Q: The target is an EAL domain-containing protein from Klebsiella, possibly just one domain of it: MRKFLNVYTSEEEKLRYAIAQGYIVPYYQPLVNGKTGEIYGVEILARWQNTTTPSRSPAEFIPLAERTGLIIPLTRSLMAQVTAQMRPLFNKLPDGFHIGLNISASHINSPTFIDDCLHFQRGFEGKAGFVE

The starting design is a 65-residue minibinder: QEPPGTKKENIKLYLKYAKEYLKKGNMGNARAYLLLVLITAAAAGDDDDDEDIKEAEALYKKYFE

Backbone model:
């Protein structure tokens, strides 16, 4: 039990540091209509990487982030990064272009959820932005 | 299964697809793949003078602006 808890504490501190340092970055996966082959948007995926290591899978760190509550600052960091990266492209986005970001239940229940979502939506000037 | 490509590899692939769709006349997918190049380039966070990024910008301007 203690050994198992120490492992999670160490990984929690690594994840907290990665979030603070901006090593958790957005990756944009195309959303394709399976019937027509048409691309209608992107899904935002988290990747844990820095200059010296390969990407870590979200399956490795998202469950930890949810258990520790770090999913909230992680998601806020992704929102800020996506907004900054897409701002120069904003008037190129077609109406109805889907930008999907998955939000955990613990973030939905947090007192900052509505403000976080409103801030993210303002970055797109009402073009598109779906929080799931 | 192949691992996800680097941002540079994805830029090359998306630009290739965009040009193929332009050739086929599928302007919707061509536009979408050019946008994917530009989004991926912005996510790199570097003022790279990558020729693929410059080509995607030129194609977007030519066909969709």
């Amino acid at each position: 039990m203690r050994k198992f808890l120490n492992v999670y504490t160490s990984e929690e501190e690594k994840l907290r540091y990665a979030i603070a340092q901006g090593y958790i970055v957005p990756y944009y996966q195309p959303l394709v209509n399976g019937k027509t082959g048409e691309i209608y948007g992107v899904e935002i995926l988290a990747r844990w990487q820095n200059t010296t290591t390969p990407s870590r899978s979200p399956a490795e760190f998202i469950p930890l982030a949810e258990r520790t509550g770090l999913i909230i600052p992680l998601t806020r960091s992704l929102m800020a990064q996506v907004t900054a990266q897409m701002r120069p492209l904003f008037n190129k986005l077609p109406d109805g272009f889907h930008i999907g970001l998955n939000i955990s239940a613990s973030h939905i229940n947090s007192p900052t959820f509505i403000d976080d979502c409103l801030h993210f939506q303002r970055g797109f000037e009402g073009k598109a932005g779906f929080v799931e | 299964q192949e691992p996800p490509g680097t941002k540079k590899e994805n830029i090359k692939l998306y630009l290739k697809y965009a040009k193929e769709y332009l050739k086929k006349g599928n302007m919707g997918n061509a536009r979408a793949y050019l946008l994917l190049v530009l989004i991926t380039a912005a996510a790199a966070g570097d003022d790279d003078d990558d020729e693929d990024i410059k080509e995607a910008e030129a194609l977007y301007k030519k066909y969709f602006e």

Where do the two meet?

A: Every structure and binding effect here is a computer prediction, not a measurement. The binder lays its second helix across a largely hydrophobic patch formed by the target's strand residues Y28 and P30, helix residues Q85, M86, L89 and K92, and loop residues G37, I39 and P94. The binder's L35, L36, L38 and its own I39 supply greasy side chains, while its N29, R31 and Y60 hydrogen-bond to the target's backbone. Mutations always refer to the binder, and each design is compared with the incumbent, the best so far.

Q: What does P4→W + N29→L do?

A: Predicted affinity decreases. P4, in the binder's opening loop, only grazes the target's Y27 and R47, whereas N29, in the second helix, hydrogen-bonds to the backbone of the target's G37 and I39. The mutant cannot be placed reliably. Leucine has no side-chain amide to make those bonds, a plausible cause, but this pairing cannot separate the two mutations.

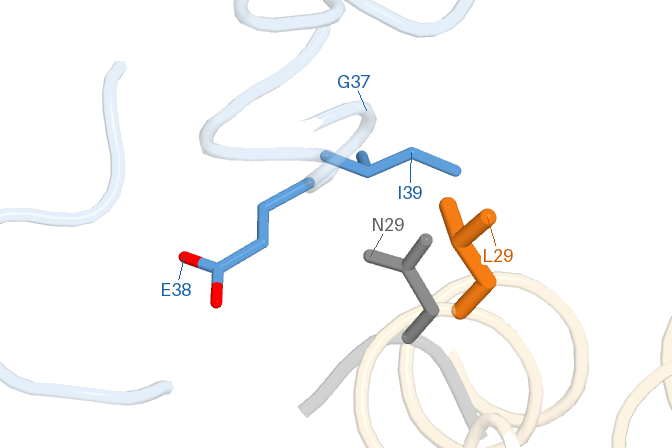
N29→L beside the target's G37, E38 and I39, with the old side chain gray, the new one orange and target residues blue. Throughout, dashed lines are the polar contacts of just the one model drawn; some don't hold up in repeat predictions, and the text doesn't count them.

Q: How about T40→Q?

A: Predicted affinity stays about level. T40, in the second helix, has no consistent contact, and the longer glutamine merely brushes the target's Y27 and Y28, apparently too lightly to matter.

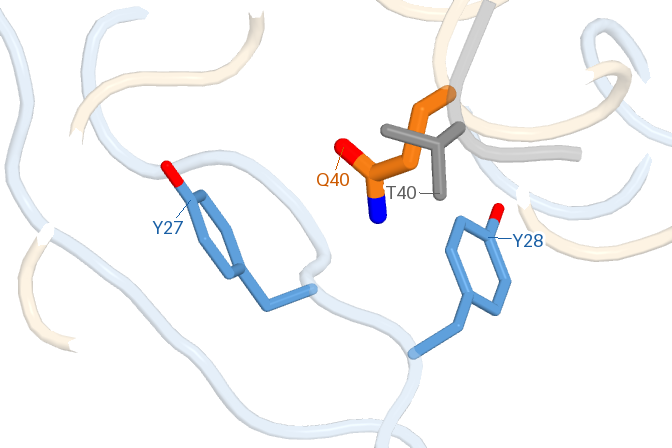
T40→Q near the target's Y27 and Y28.

Q: And N10→F + E65→D?

A: There is no real change in predicted affinity. In the first helix, phenylalanine rests against the target's Y27, which asparagine only skimmed. The binder's K7 and Y14 also gain hydrogen bonds to the backbone of the target's P26 and Y28, respectively. At the binder's tail, however, the shorter aspartate loses glutamate's salt bridge to the target's K92. Gains and loss may cancel, or may all be minor.

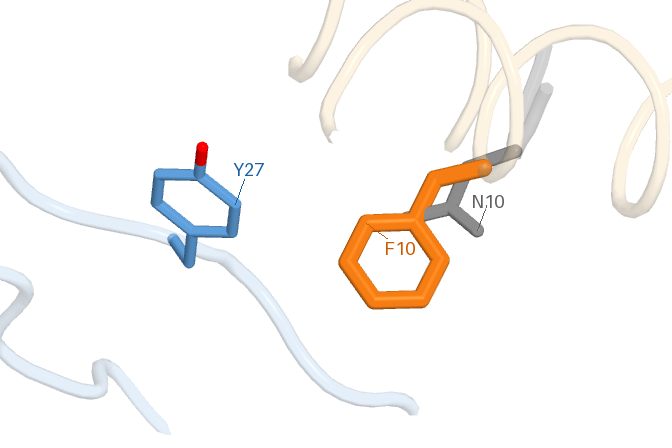
N10→F next to the target's Y27.

Q: What happens with L35→I + A43→P?

A: Predicted affinity is essentially unchanged. Both positions lie in the second helix. Residue 35 stays hydrophobic and shifts its contact from the target's K92 to L93, while proline sits more closely against the target's Q85 than alanine does. Proline often strains a helix, but the pair shows no net cost, and the starting design remains the incumbent.

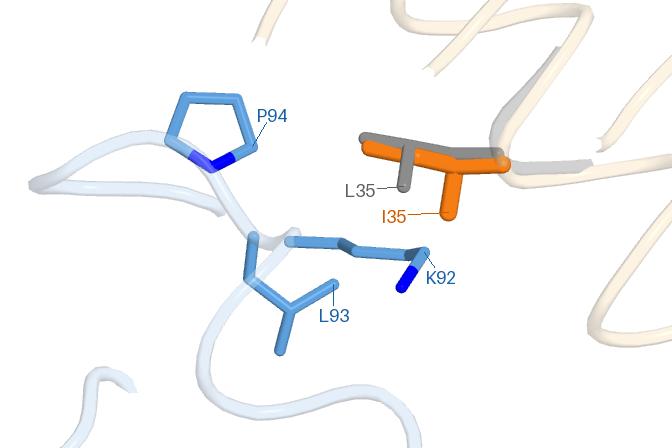
L35→I alongside the target's K92, L93 and P94.

Q: What about I39→R?

A: This lowers predicted affinity. The binder's I39, in the second helix, nestles among the target's Y28, M86 and L89, and with arginine there is no dependable model of the complex. A long, charged side chain probably fits this greasy pocket poorly and is costly to pull out of water.

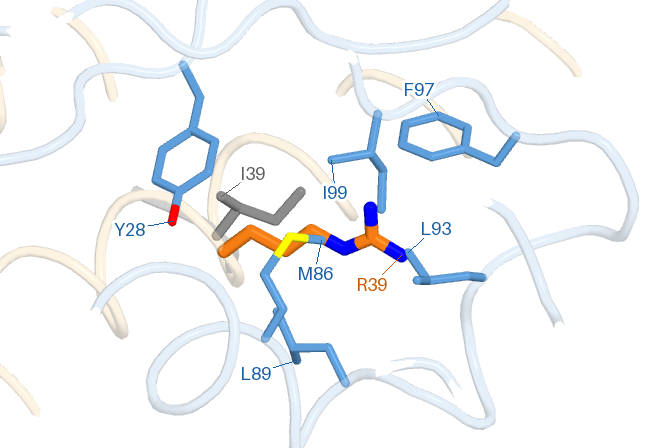
I39→R, laid onto the earlier design's pose, among target residues including Y28, M86 and L89.

Q: What does E2→S bring?

A: Predicted affinity hardly moves. Neither glutamate nor serine keeps a contact from this spot in the opening loop, so removing the charge seems to matter little.

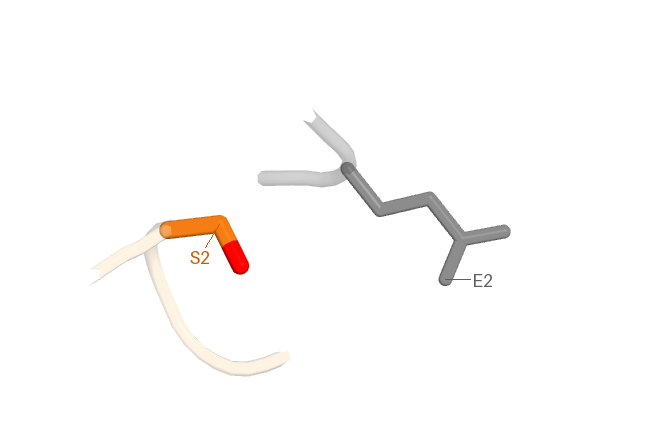
E2→S, with the old binder laid onto the new pose and no target residue close enough to draw.

Q: How does Y14→A + E65→D fare?

A: Predicted affinity decreases, and the binding arrangement becomes uncertain. In the incumbent, Y14 in the first helix lightly touches the target's Y28, and E65 pairs with the target's K92. Since E65→D is tolerated alongside N10→F, suspicion falls on losing the tyrosine ring, which might also brace the binder's helices. Neither mutation is tested alone, though.

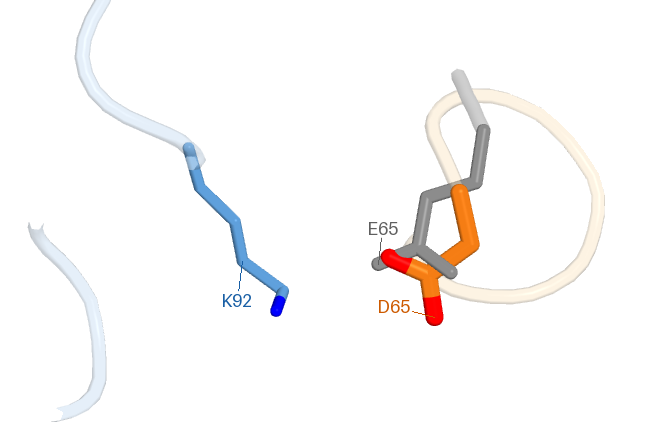
E65→D beside the target's K92.

Q: And K7→Q?

A: Predicted affinity increases greatly, making this the incumbent. Lysine, in the first helix, only grazes the target's P26 and Q49. Glutamine hydrogen-bonds to the backbone of P26 and lies against the target's Y27. Elsewhere, the binder's Y14 bonds to the backbone of the target's Y28, its Y33 meets the target's P30, and its L36 meets Y28.

A neutral amide may settle against this strand more easily than a charged lysine, seating the whole binder better. The hydrogen bonds alone are an unlikely explanation, because similar ones appear with N10→F + E65→D without benefit.

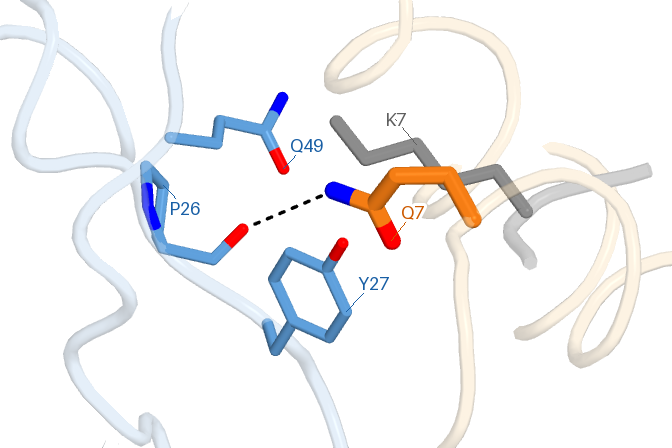
K7→Q with the target's P26, Y27 and Q49.

Q: What comes of R31→H?

A: An increase in predicted affinity, so this mutation joins K7→Q in the incumbent. At this second-helix position, histidine keeps arginine's hydrogen bond to the backbone of the target's K92 and restores a contact with the target's P94 seen in the starting design. A compact ring plausibly suits that proline better than a long, flexible chain does. The binder's I39 also reaches the target's Q85, while the salt bridge from the binder's E65 disappears, suggesting it is dispensable.

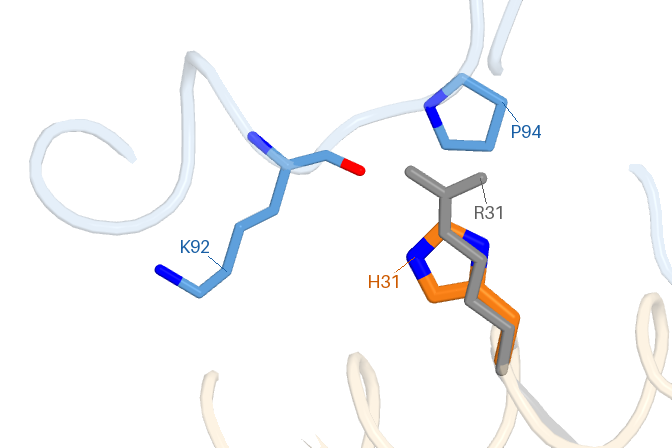
R31→H beside the target's K92 and P94.

Q: What does E2→S do on this incumbent?

A: Predicted affinity holds steady. Glutamate's faint touch on the target's Q29 goes, as does the binder's P4 contact with Q29. Neither appears to contribute much.

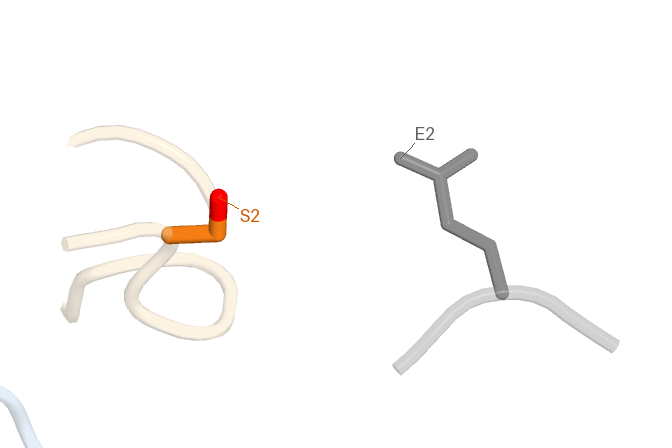
E2→S, with the old binder overlaid on the new pose and no target residue near enough to show.

Q: How about Y21→M + A42→I?

A: Predicted affinity increases, and both mutations are carried forward. Residue 21, in the first helix, has no lasting target contact before or after. In the second helix, alanine reaches only the target's Q85, whereas isoleucine also covers P88 and L89. Extra hydrophobic contact along the target's helix is the likely reason, although an indirect effect of methionine cannot be excluded. The gain comes despite the binder's P4 losing the target's Q29 and its Y33 losing P30.

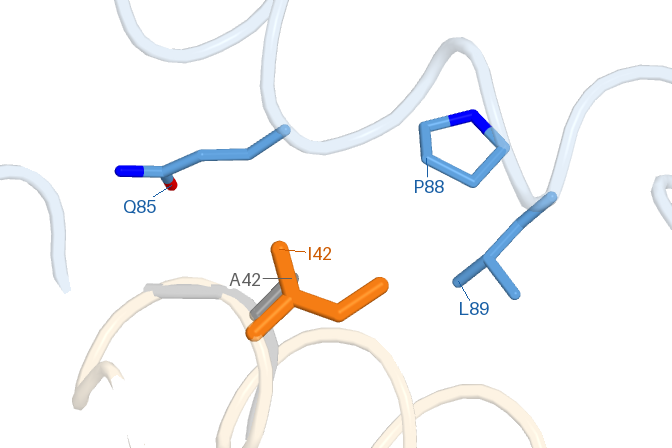
A42→I against the target's Q85, P88 and L89.

Q: What about N29→L by itself?

A: Predicted affinity decreases sharply, leaving no trustworthy placement for the binder. In the incumbent, N29 leans on the target's I39 and hydrogen-bonds to the backbone of that residue and G37. Leucine is similar in size but cannot satisfy those backbone groups. Here the mutation is isolated, supporting the idea that the amide anchors this end of the helix.

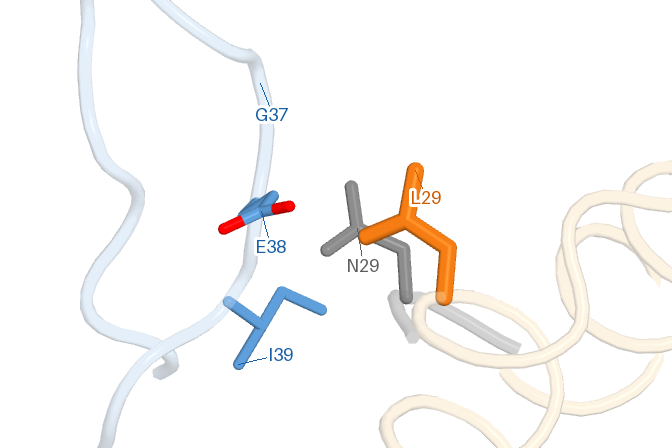
N29→L at the target's G37, E38 and I39.

Q: And Q7→H + Y14→R?

A: The pair decreases predicted affinity. Q7 now rests against the target's Y27, a contact histidine does not maintain. Y14 bonds to the backbone of the target's Y28 and lies against P30. Arginine keeps that bond and adds a hydrogen bond and packing with Y27, but gives up P30. The binder's L36 also loses the target's Q29 and V42. The new polar contact seems not to repay the lost packing, though either mutation could be responsible.

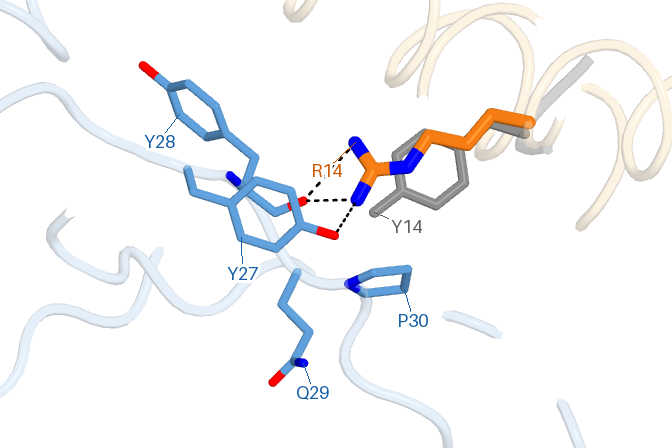
Y14→R along the target's Y27, Y28, Q29 and P30.

Q: What happens with I39→Y + I42→R?

A: There is a large decrease in predicted affinity, with no convincing bound arrangement. The binder's I39 fits among the target's Y28, Q85, M86 and L89, and its I42 covers Q85, P88 and L89. Tyrosine may be too bulky for the pocket, and arginine brings charge to a mostly nonpolar surface. Their separate effects are unknown.

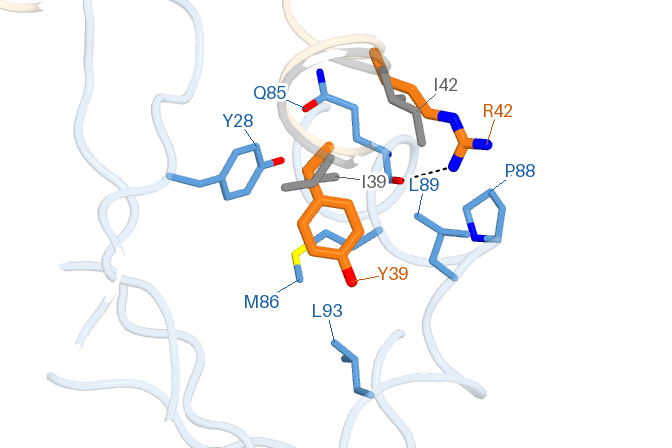
I39→Y + I42→R facing target residues including Y28, M86, P88 and L89.

Q: How does L36→Y + I39→V turn out?

A: Predicted affinity drops steeply, and the binder's position is again unresolved. Its L36, in the second helix, fits against the target's Y28, Q29, P30 and V42, next to the pocket its I39 fills. Tyrosine could crowd the first space, while valine could leave a gap in the second. Either or both may be at fault, but hydrophobic character alone appears insufficient without the matching shape.

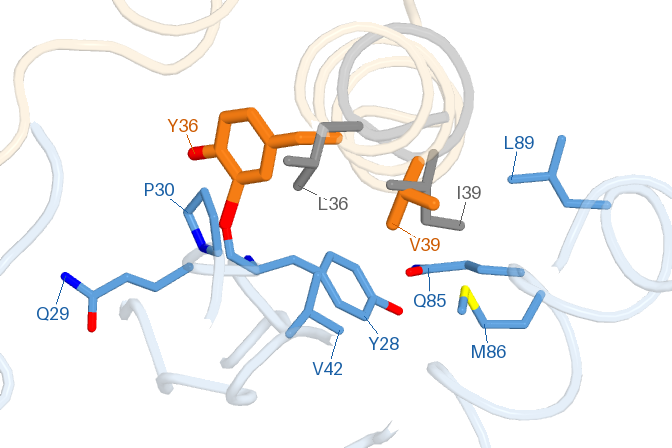
L36→Y + I39→V amid target residues including Y28, P30, V42, M86 and L89.

Q: What is the effect of E2→S at this stage?

A: Predicted affinity is much the same. The backbone of the binder's E2 now hydrogen-bonds to the target's Q29, while serine only brushes that residue. Such a bond at a flexible chain end is probably worth little.

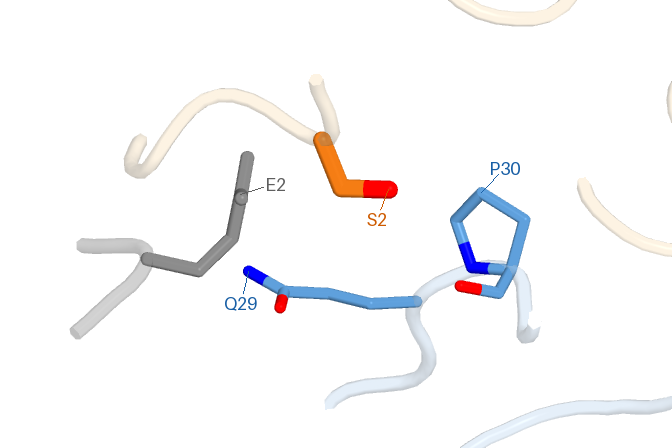
E2→S near the target's Q29 and P30, with the old binder laid onto the new pose.

Q: And P4→Y?

A: No appreciable shift in predicted affinity results, so the incumbent stays. The binder's P4 lies against the target's Y27, L45 and R47, with a backbone hydrogen bond to R47, and tyrosine retains none of this consistently. The contacts do not explain why that costs so little, though the loop may be only loosely held.

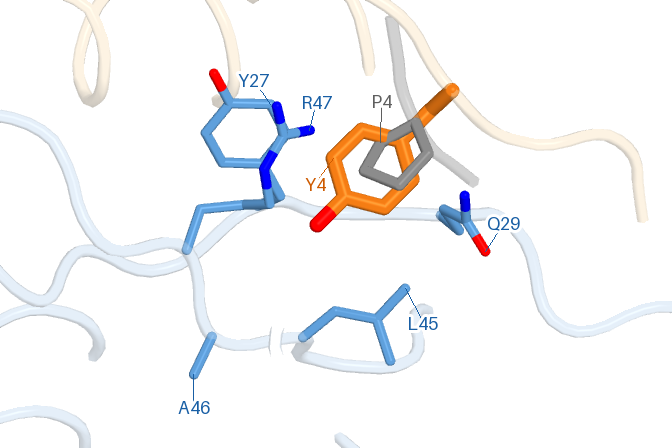
P4→Y near target residues including Y27, L45 and R47.

Q: Which design is best overall?

A: The one carrying K7→Q + Y21→M + R31→H + A42→I. Its predicted affinity is far above the starting design's, and its interface is modelled with confidence. Its sequence is: QEPPGTQKENIKLYLKYAKEMLKKGNMGNAHAYLLLVLITAIAAGDDDDDEDIKEAEALYKKYFE

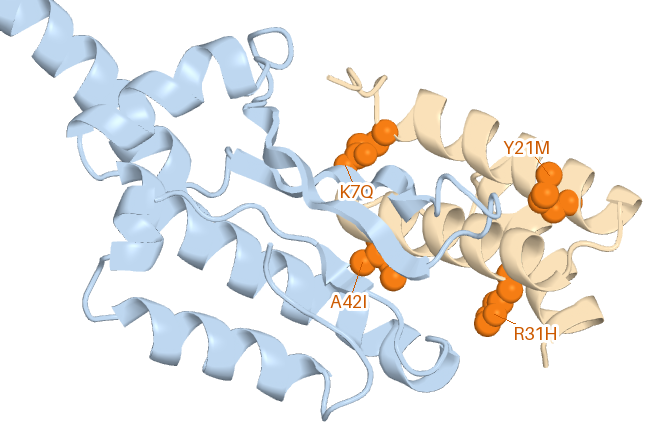
The whole final complex, with the target pale blue, the binder pale orange and side chains that differ from the start shown as orange spheres.

Q: What does this target want from a binder?

A: The predictions favor a helix with closely fitted aliphatic side chains at its center: L36 over the target's Y28, P30 and V42, I39 between the target's Y28, M86 and L89, and I42 along the target's Q85, P88 and L89. The binder's A32, Y33, L35 and L38 extend that surface.

Around it, they favor side chains that combine packing with a hydrogen bond to the target's backbone: N29 at the target's G37 and I39, H31 at its K92 and P94, and Y14 at its Y28 and P30. At binder position 7, neutral glutamine beside the target's Y27 is strongly preferred to lysine.

They argue against leucine at binder position 29 and arginine at 39. Less certainly, since the evidence comes from paired mutations, they discourage resizing 36 or 39, putting charge at 42, or replacing Y14. Extra contacts from the binder's opening loop or tail appear to offer little next to a snug hydrophobic center with polar anchors at its edges.